The target is a hydrogenase maturation protease from Desulfurococcus, possibly a single domain of the full protein. The site considered here is made mostly of loops, with a strand and a helix alongside.

Target sequence: MPPGSDTRVFSKRELIEVLANLIGEDTVIAGVGSPLRMDDRAGLVFCDKLLAKGFKCIKCEYGLENCINEIRESGAVRLVVVDAVLYEGAEPGEIVVASGDALAEKYSLATTHTLPVKTVLRILGETGVREVYVVGIAPKQLGYGLEVSDKVAESVEKLVEAFTSVLAGKQGRSSGERGDDA

Starting binder, a 70-residue miniprotein: SVKEMLKAIAEYLKIKKGIDVQSMEIEKSEEDGEKVIKDIKINGKPLKEILGEDFFEEIKNNPEFLEFLQ

Predicted complex (target, then binder):
């Protein structure tokens, strides 16, 4: 993705195509969220589900700045973040994929006490991370509670399936074997 | 609201830690004429020891909570 770009993703096939271009051998995946704030739990729920399927995911409660050491230890050059994001005209459950520059300009993270996006991006640059992408889910509700709305839960499941599909395909390509149709 | 936040904490403790909350004590103090949270204890044990410093700082510095204390 070019710097400063973003795209709304409506289908699972589109999502898989975008993710296949973002995820490589030097990529680490993180889920960010507030554990008590309903749909702002989406990134944490995503990460739990990815981990349950045997794939790596860094859980970042309350912001990426709380996972800096884990991101550094991963040795990754690219970070893909799943988080709840706010933007004008959003419909609950909408999925957007944005570069860090587009995120800083057009979107707000649902976790309001997080450091400014530009500050977090600067800190991440010190870990060796050169590229940050956000896969954002538009929330429906952000009150206190552990429930995730139906629309956001559906999008989390779609993301888990798409990430799993891409990650499993990368494992097959690393072994030099490709036996299945896409 | 603060009441909703405290209920969410209690539910979270039960689900993630297996803790049934029977008491929740909020210790307050004052700094420069403003009330602040000194500690939160769950069944007599500090919340920061149960859920960690970052979790406690999130609750302690929540704007709705700080406004409620005033």
């Amino acid at each position: 993705m070019p710097p400063g770009s973003d795209t709304r993703v409506f289908s699972k096939r589109e999502l898989i195509e975008v993710l296949a271009n973002l995820i490589g051998e030097d990529t680490v995946i993180a889920g960010v969220g507030s554990p008590l704030r309903m749909d702002d739990r989406a990134g944490l729920v995503f990460c739990d589900k990815l981990l349950a399927k045997g794939f790596k995911c860094i859980k970042c409660e309350y912001g990426l700045e709380n996972c800096i050491n884990e991101i550094r230890e991963s040795g990754a050059v690219r970070l893909v973040v799943v988080d709840a994001v706010l933007y004008e005209g959003a419909e609950p459950g909408e999925i957007v994929v944005a570069s860090g520059d587009a995120l800083a300009e057009k979107y707000s993270l649902a976790t309001t006490h997080t450091l400014p996006v530009k500050t977090v991006l600067r800190i991440l640059g010190e870990t060796g991370v050169r590229e940050v992408y956000v896969v954002g889910i538009a929330p429906k509700q952000l009150g206190y509670g552990l429930e995730v709305s139906d629309k956001v839960a559906e999008s989390v499941e779609k993301l888990v399936e798409a990430f799993t599909s891409v990650l499993a395909g990368k494992q097959g390509r690393s072994s030099g074997e490709r036996g299945d149709d896409a | 609201s603060v009441k909703e936040m405290l209920k969410a904490i209690a539910e979270y403790l039960k689900i993630k830690k297996g803790i049934d909350v029977q008491s929740m004590e909020i210790e307050k103090s004052e700094e420069d004429g403003e009330k602040v949270i000194k500690d939160i204890k769950i069944n007599g044990k500090p919340l920061k020891e149960i859920l960690g410093e970052d979790f406690f700082e999130e609750i302690k510095n929540n704007p709705e909570f700080l406004e409620f204390l005033q």

All structures and outcomes here are computed, with each change judged from a predicted interface rather than measured. Each design is compared with its parent, the best sequence so far.

The first design makes A8L and E11T in binder helix 1, and F55Y and E58Y in helix 3. The starting binder has no reliable placement on the target, so the old residues have no known partners. The result is likely a poorer binder than the parent. Its position is also uncertain, leaving no contacts to explain the drop.

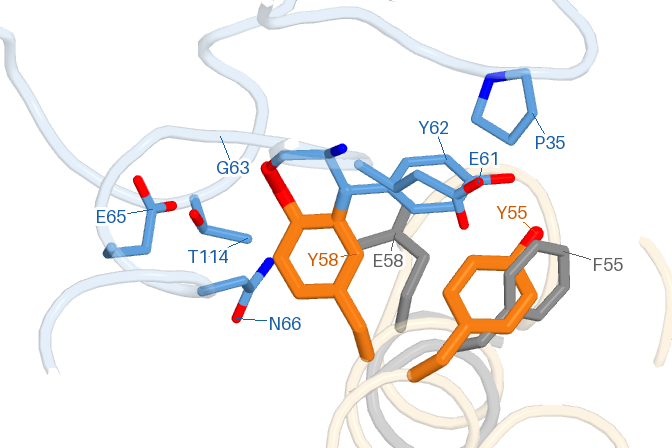
E58Y and F55Y near target E61, Y62 and N66, with the old binder laid onto the new pose (old side chains gray, new ones orange, target residues blue). Throughout, dashed lines are the polar contacts of just the one model drawn; some don't hold up in repeat predictions, and the text doesn't count them.

Again from the starting sequence, E58K reverses a charge in helix 3 and E64Q removes one in helix 4. Neither glutamate has an assignable contact. This variant is predicted to bind more weakly than the parent. It too finds no dependable pose, so the cause is unknown.

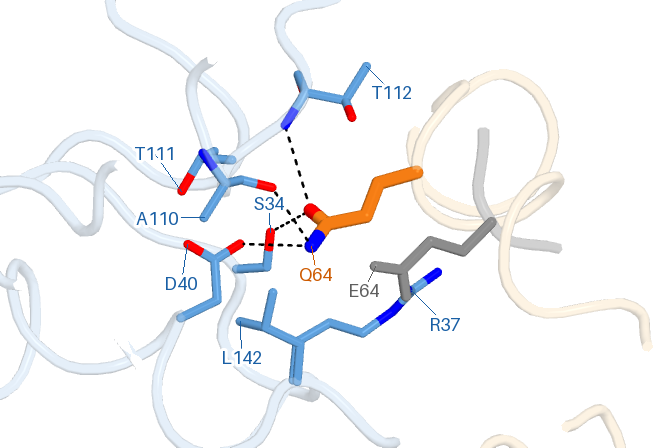
E64Q near target R37, D40 and T112, with the old binder laid onto the new pose.

Next, I9K puts a charge in place of a hydrophobic helix 1 residue, and E64A trims helix 4, both in the still unplaced parent. Together they loosen the modelled grip on the target. The binder remains unplaced, offering no structural explanation.

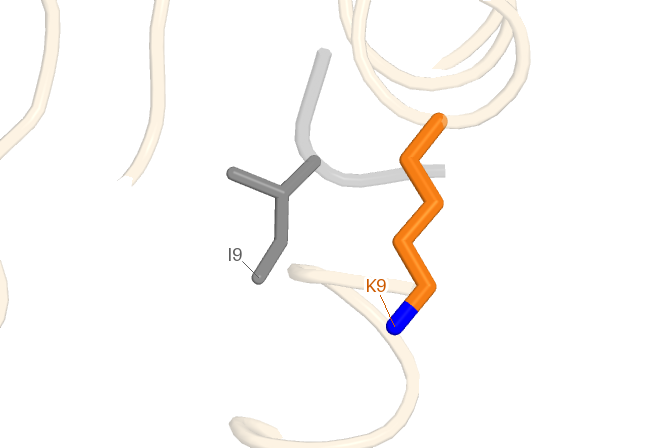
I9K, with the old binder laid onto the new pose and no target residue near enough to draw.

I9M swaps a branched side chain for a flexible one, while D54N neutralizes an acid in helix 3. Neither old residue has a defined partner. Predicted affinity is greatly improved, and this design becomes the parent. A credible pose appears, with binder M9 grazing target L36 and binder N54 resting against target N66. Losing a negative charge may ease the approach to a site containing target E61, but the two changes cannot be credited separately.

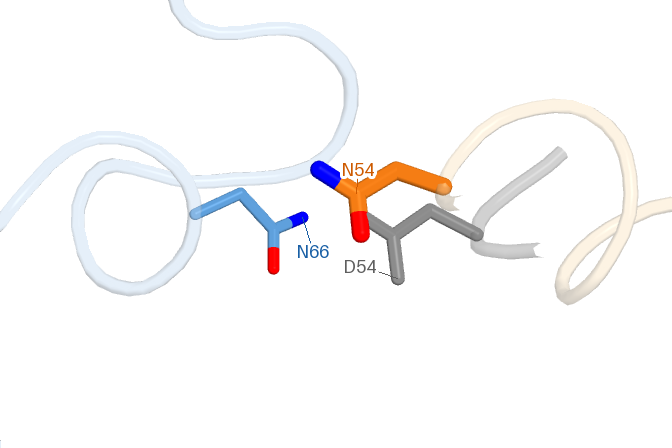
D54N beside target N66.

The next design combines M9V, F55V, N62D and F68Y. In the parent, M9 grazes target L36, F55 lies against target P35, L36 and Y62, and the loop residue N62 hydrogen-bonds to target Y144. F68, in helix 4, has no consistent partner. The computed affinity exceeds the parent's, and all four changes are carried forward.

Binder V9 still grazes target L36, V55 keeps only target Y62, and Y68 makes no lasting contact. Binder D62 both hydrogen-bonds to and packs against target Y144. Other binder residues switch partners on the target: A8 from L36 to Y144, N54 from N66 to Y62, and the K16 salt bridge from D48 to E61. The smaller side chains may let the helices settle differently, though no single change is isolated.

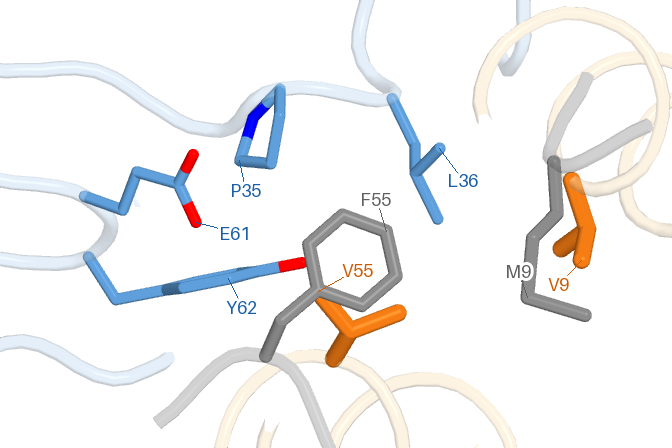
F55V and M9V with target P35, L36, E61 and Y62.

A8L and Y12N both alter helix 1. Binder A8 sits against target Y144, while binder Y12 covers target P35, L36 and L146 and hydrogen-bonds to target E61. With these changes, the binder is expected to bind far less tightly. It no longer has a reliable pose. Asparagine probably cannot replace a ring that covers nonpolar surface while reaching an acid with its hydroxyl, and leucine may crowd the space alanine occupied.

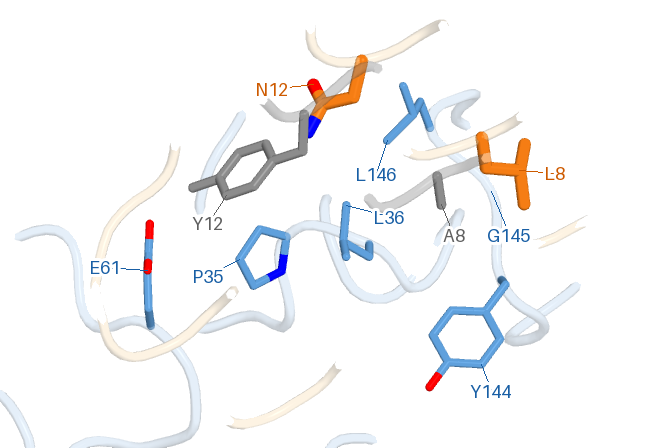
Y12N and A8L with target P35, L36, E61, Y144 and L146.

E11Y enlarges a binder residue lying against target L146, and N54D restores the acid at a position touching target Y62. This is likely a much poorer binder than the parent. Yet binder Y11 still meets target L146, and binder D54 keeps target Y62 while adding a hydrogen bond to target N66. The contacts do not explain the loss, although a negative charge near target E61 could be costly.

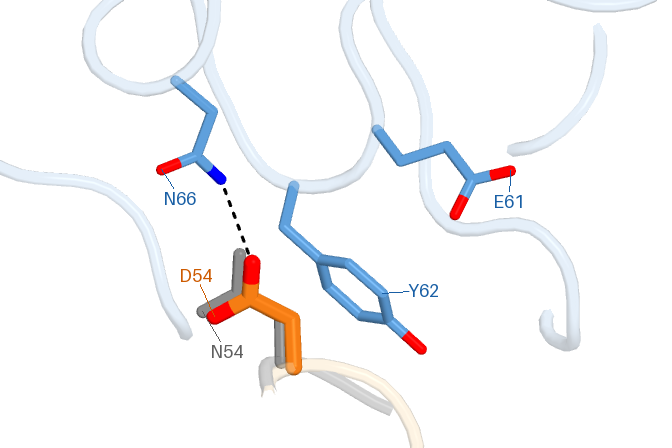
N54D with target E61, Y62 and N66.

K16P replaces the helix 1 lysine that pairs with target E61 and also lies near the like-charged target K59. It comes with N54K, at the contact with target Y62. The variant is predicted to be a far weaker binder, and its placement becomes uncertain. Proline cannot form the salt bridge and tends to break helices, a plausible cause, though the new lysine may contribute.

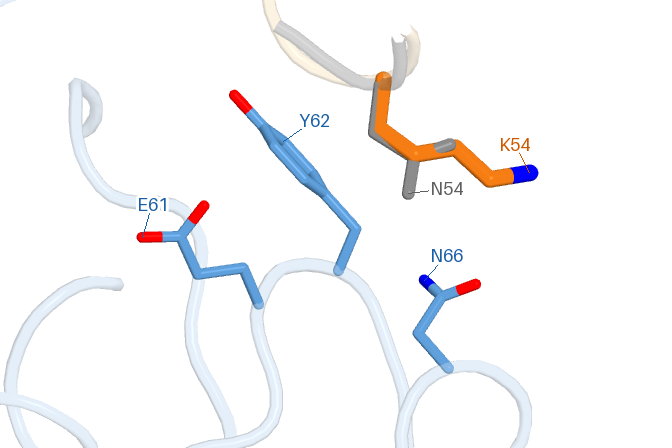
N54K with target E61, Y62 and N66.

E57Y changes a helix 3 residue with no regular partner, while D62R changes the binder loop residue that packs and hydrogen-bonds against target Y144. Grafting them onto the parent greatly loosens its predicted grip. No trustworthy pose remains. A long, positive arginine may be unable to reproduce the short aspartate's fit, but the added tyrosine cannot be excluded as a cause.

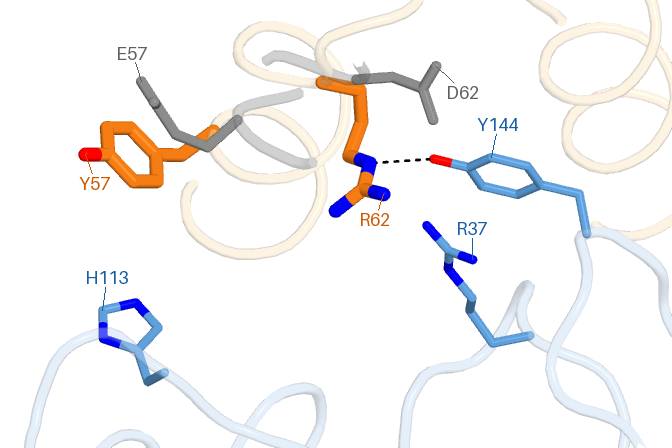
D62R and E57Y with target R37, H113 and Y144.

K16F replaces the binder's partner for target E61 with an aromatic ring, and N54D again alters the contact with target Y62. Modelled affinity is compromised. Binder F16 only brushes target R41 and L146, while binder D54 again touches target Y62 and hydrogen-bonds to target N66. Target E61 loses both its salt bridge and its hydrogen bond from binder Y12, which probably outweighs the new bond.

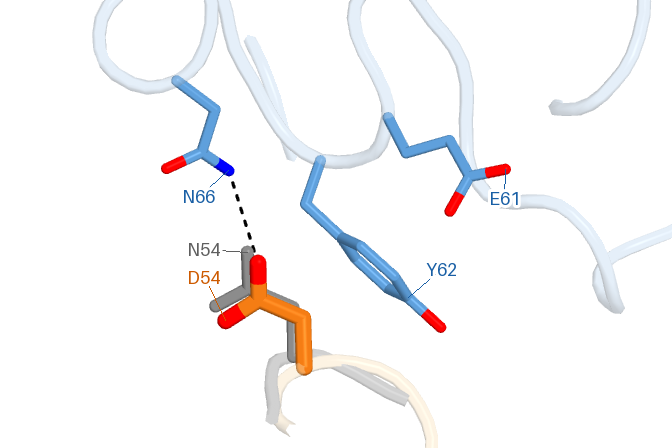
N54D alongside target E61, Y62 and N66.

M5L, N43D, N54E and V55F are tried together. Binder M5, in helix 1, rests on target Y144, N43 is in a loop with no stable target contact, and N54 and V55 both meet target Y62. The computed affinity trails the parent's by a wide margin.

Binder L5 keeps target Y144, D43 still has no partner, and E54 merely skims target N66. Binder F55 regains target P35 and L36, and binder A8 and E64 pick up target L36 and Y144, respectively. However, binder K16 loses target E61, and binder E58 loses its salt bridge to target R37 and its hydrogen bond to target Y62. Extra packing appears to be poor compensation for these polar links.

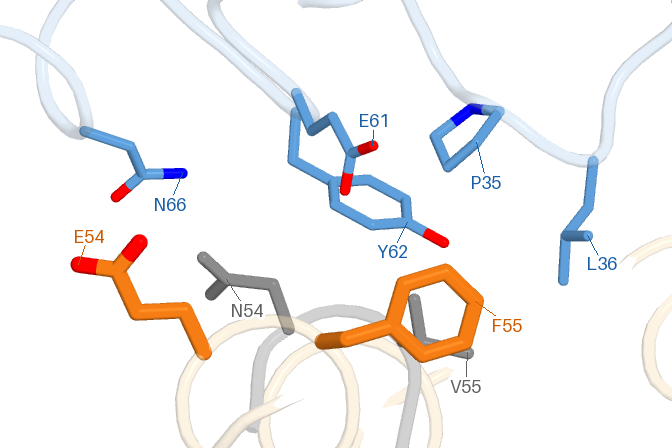
V55F and N54E with target P35, L36, E61, Y62 and N66.

Another design makes M5W, E11Q, N54Y and E58V. The first three old residues touch target Y144, L146 and Y62, respectively. Binder E58 pairs with target R37, hydrogen-bonds to target Y62, and packs against that ring and target H113. The variant is expected to bind far less tightly and cannot be placed reliably. Valine supplies neither of glutamate's polar interactions, and two large new rings may crowd the interface, so several causes are possible.

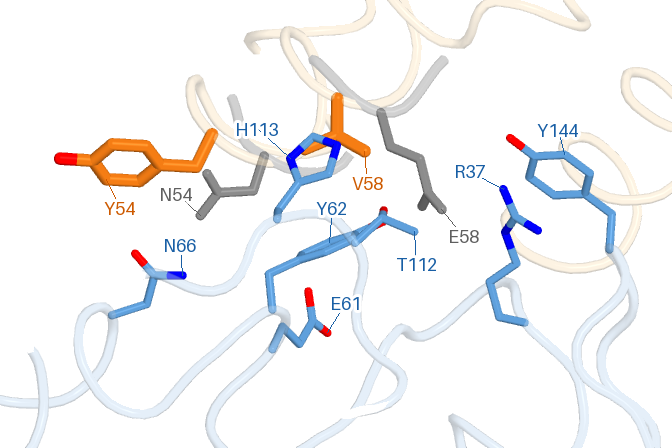
E58V and N54Y with target R37, Y62, N66 and H113, the variant laid onto the earlier design's pose.

E34K reverses a charge on binder strand 2, where there is no persistent target contact, and I59V shortens a helix 3 residue packed against target L36. This is likely a better binder, and it becomes the parent. Binder K34 has no partner either, and V59 now only grazes target L36, while binder A8 regains contact with that leucine. The smaller valine may let helix 1 sit closer, though an indirect effect of the charge reversal is also possible.

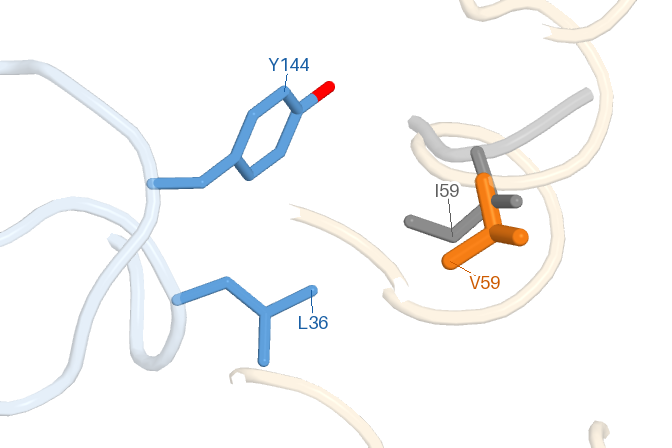
I59V with target L36 and Y144.

On this parent come E11S, Y12L, N54I and E58K. Binder E11 touches target L146, Y12 spans target P35, L36, L146 and E61, N54 meets target Y62, and E58 engages target R37, Y62 and H113. The variant is predicted to be a much weaker binder. Binder S11 keeps target L146, I54 touches target Y62 and N66, and V9 packs more fully on target L36. But binder L12 retains only target L36, and K58 only its packing on target Y62. The likely cost is the lost ring and polar bonds, since lysine cannot pair with an arginine.

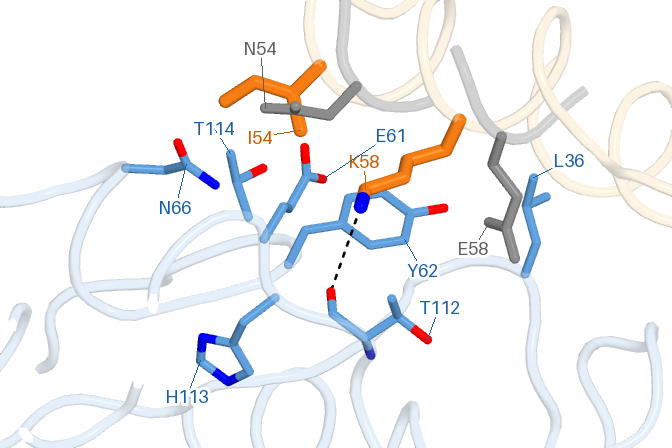
E58K and N54I with target L36, E61, Y62, N66 and H113.

E11L, Y12H and E58D revisit the binder's contacts with target L146, the patch around target L36, and target R37, respectively. They are joined by L51A in helix 2, where the leucine lightly touches target E61. These changes greatly loosen the modelled grip. Binder L11 keeps target L146, H12 holds only target L36, and A51 loses contact. Binder K16 trades target E61 for D48 and comes near the like-charged target R41. Binder D58 still packs and hydrogen-bonds with target Y62 but misses target R37 and H113, suggesting that reach matters as well as charge.

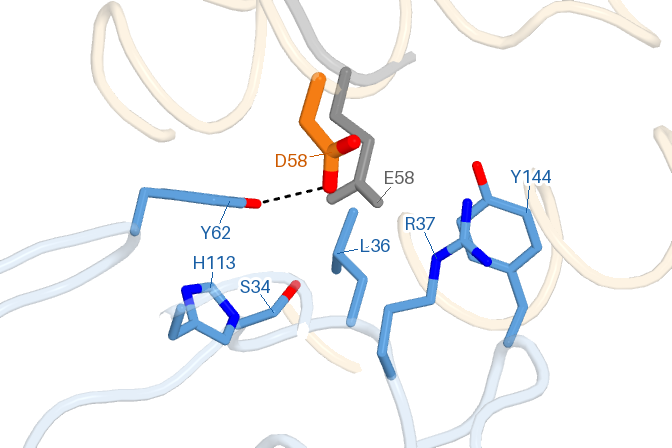
E58D with target L36, R37, Y62 and H113.

The best design overall is the one that added E34K and I59V. Relative to the start, it carries I9V, E34K, D54N, F55V, I59V, N62D and F68Y, has a confidently modelled interface, and is predicted to bind far better.

Its sequence: SVKEMLKAVAEYLKIKKGIDVQSMEIEKSEEDGKKVIKDIKINGKPLKEILGENVFEEVKNDPEFLEYLQ

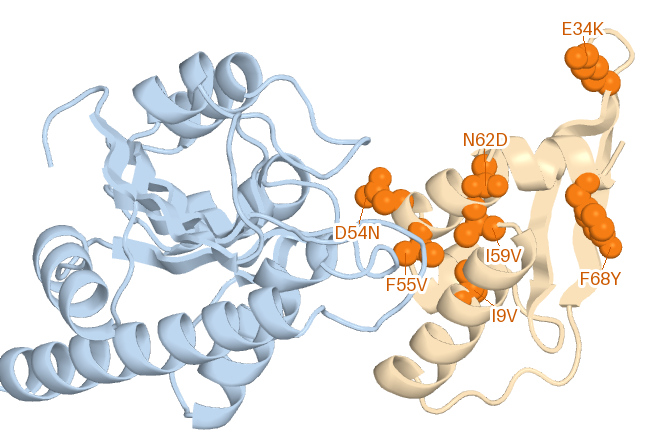
The final complex, with the target pale blue, the binder pale orange and side chains that differ from the start as orange spheres.

For this target, the predictions favor a binder that covers the nonpolar loop residues and satisfies the charges around them. In binder helix 1, that means tyrosine at 12 to span target P35, L36 and L146 and hydrogen-bond to E61, with lysine at 16 pairing with the same acid. Binder M5 and a small A8 pack against target Y144, and binder E11 against target L146. In helix 3, the predictions favor glutamate at 58, long enough to reach target R37 while engaging Y62 and H113, plus a neutral asparagine at 54 and a compact valine at 55 against target Y62. A short aspartate at binder position 62 suits target Y144, and valines at binder 9 and 59 suit the edge of target L36.

The predictions argue against replacing binder Y12, K16 or E58, putting charge or bulk at 54, placing proline in helix 1, or gaining packing at the expense of salt bridges. Because every design changed several residues, these preferences are inferences from combinations.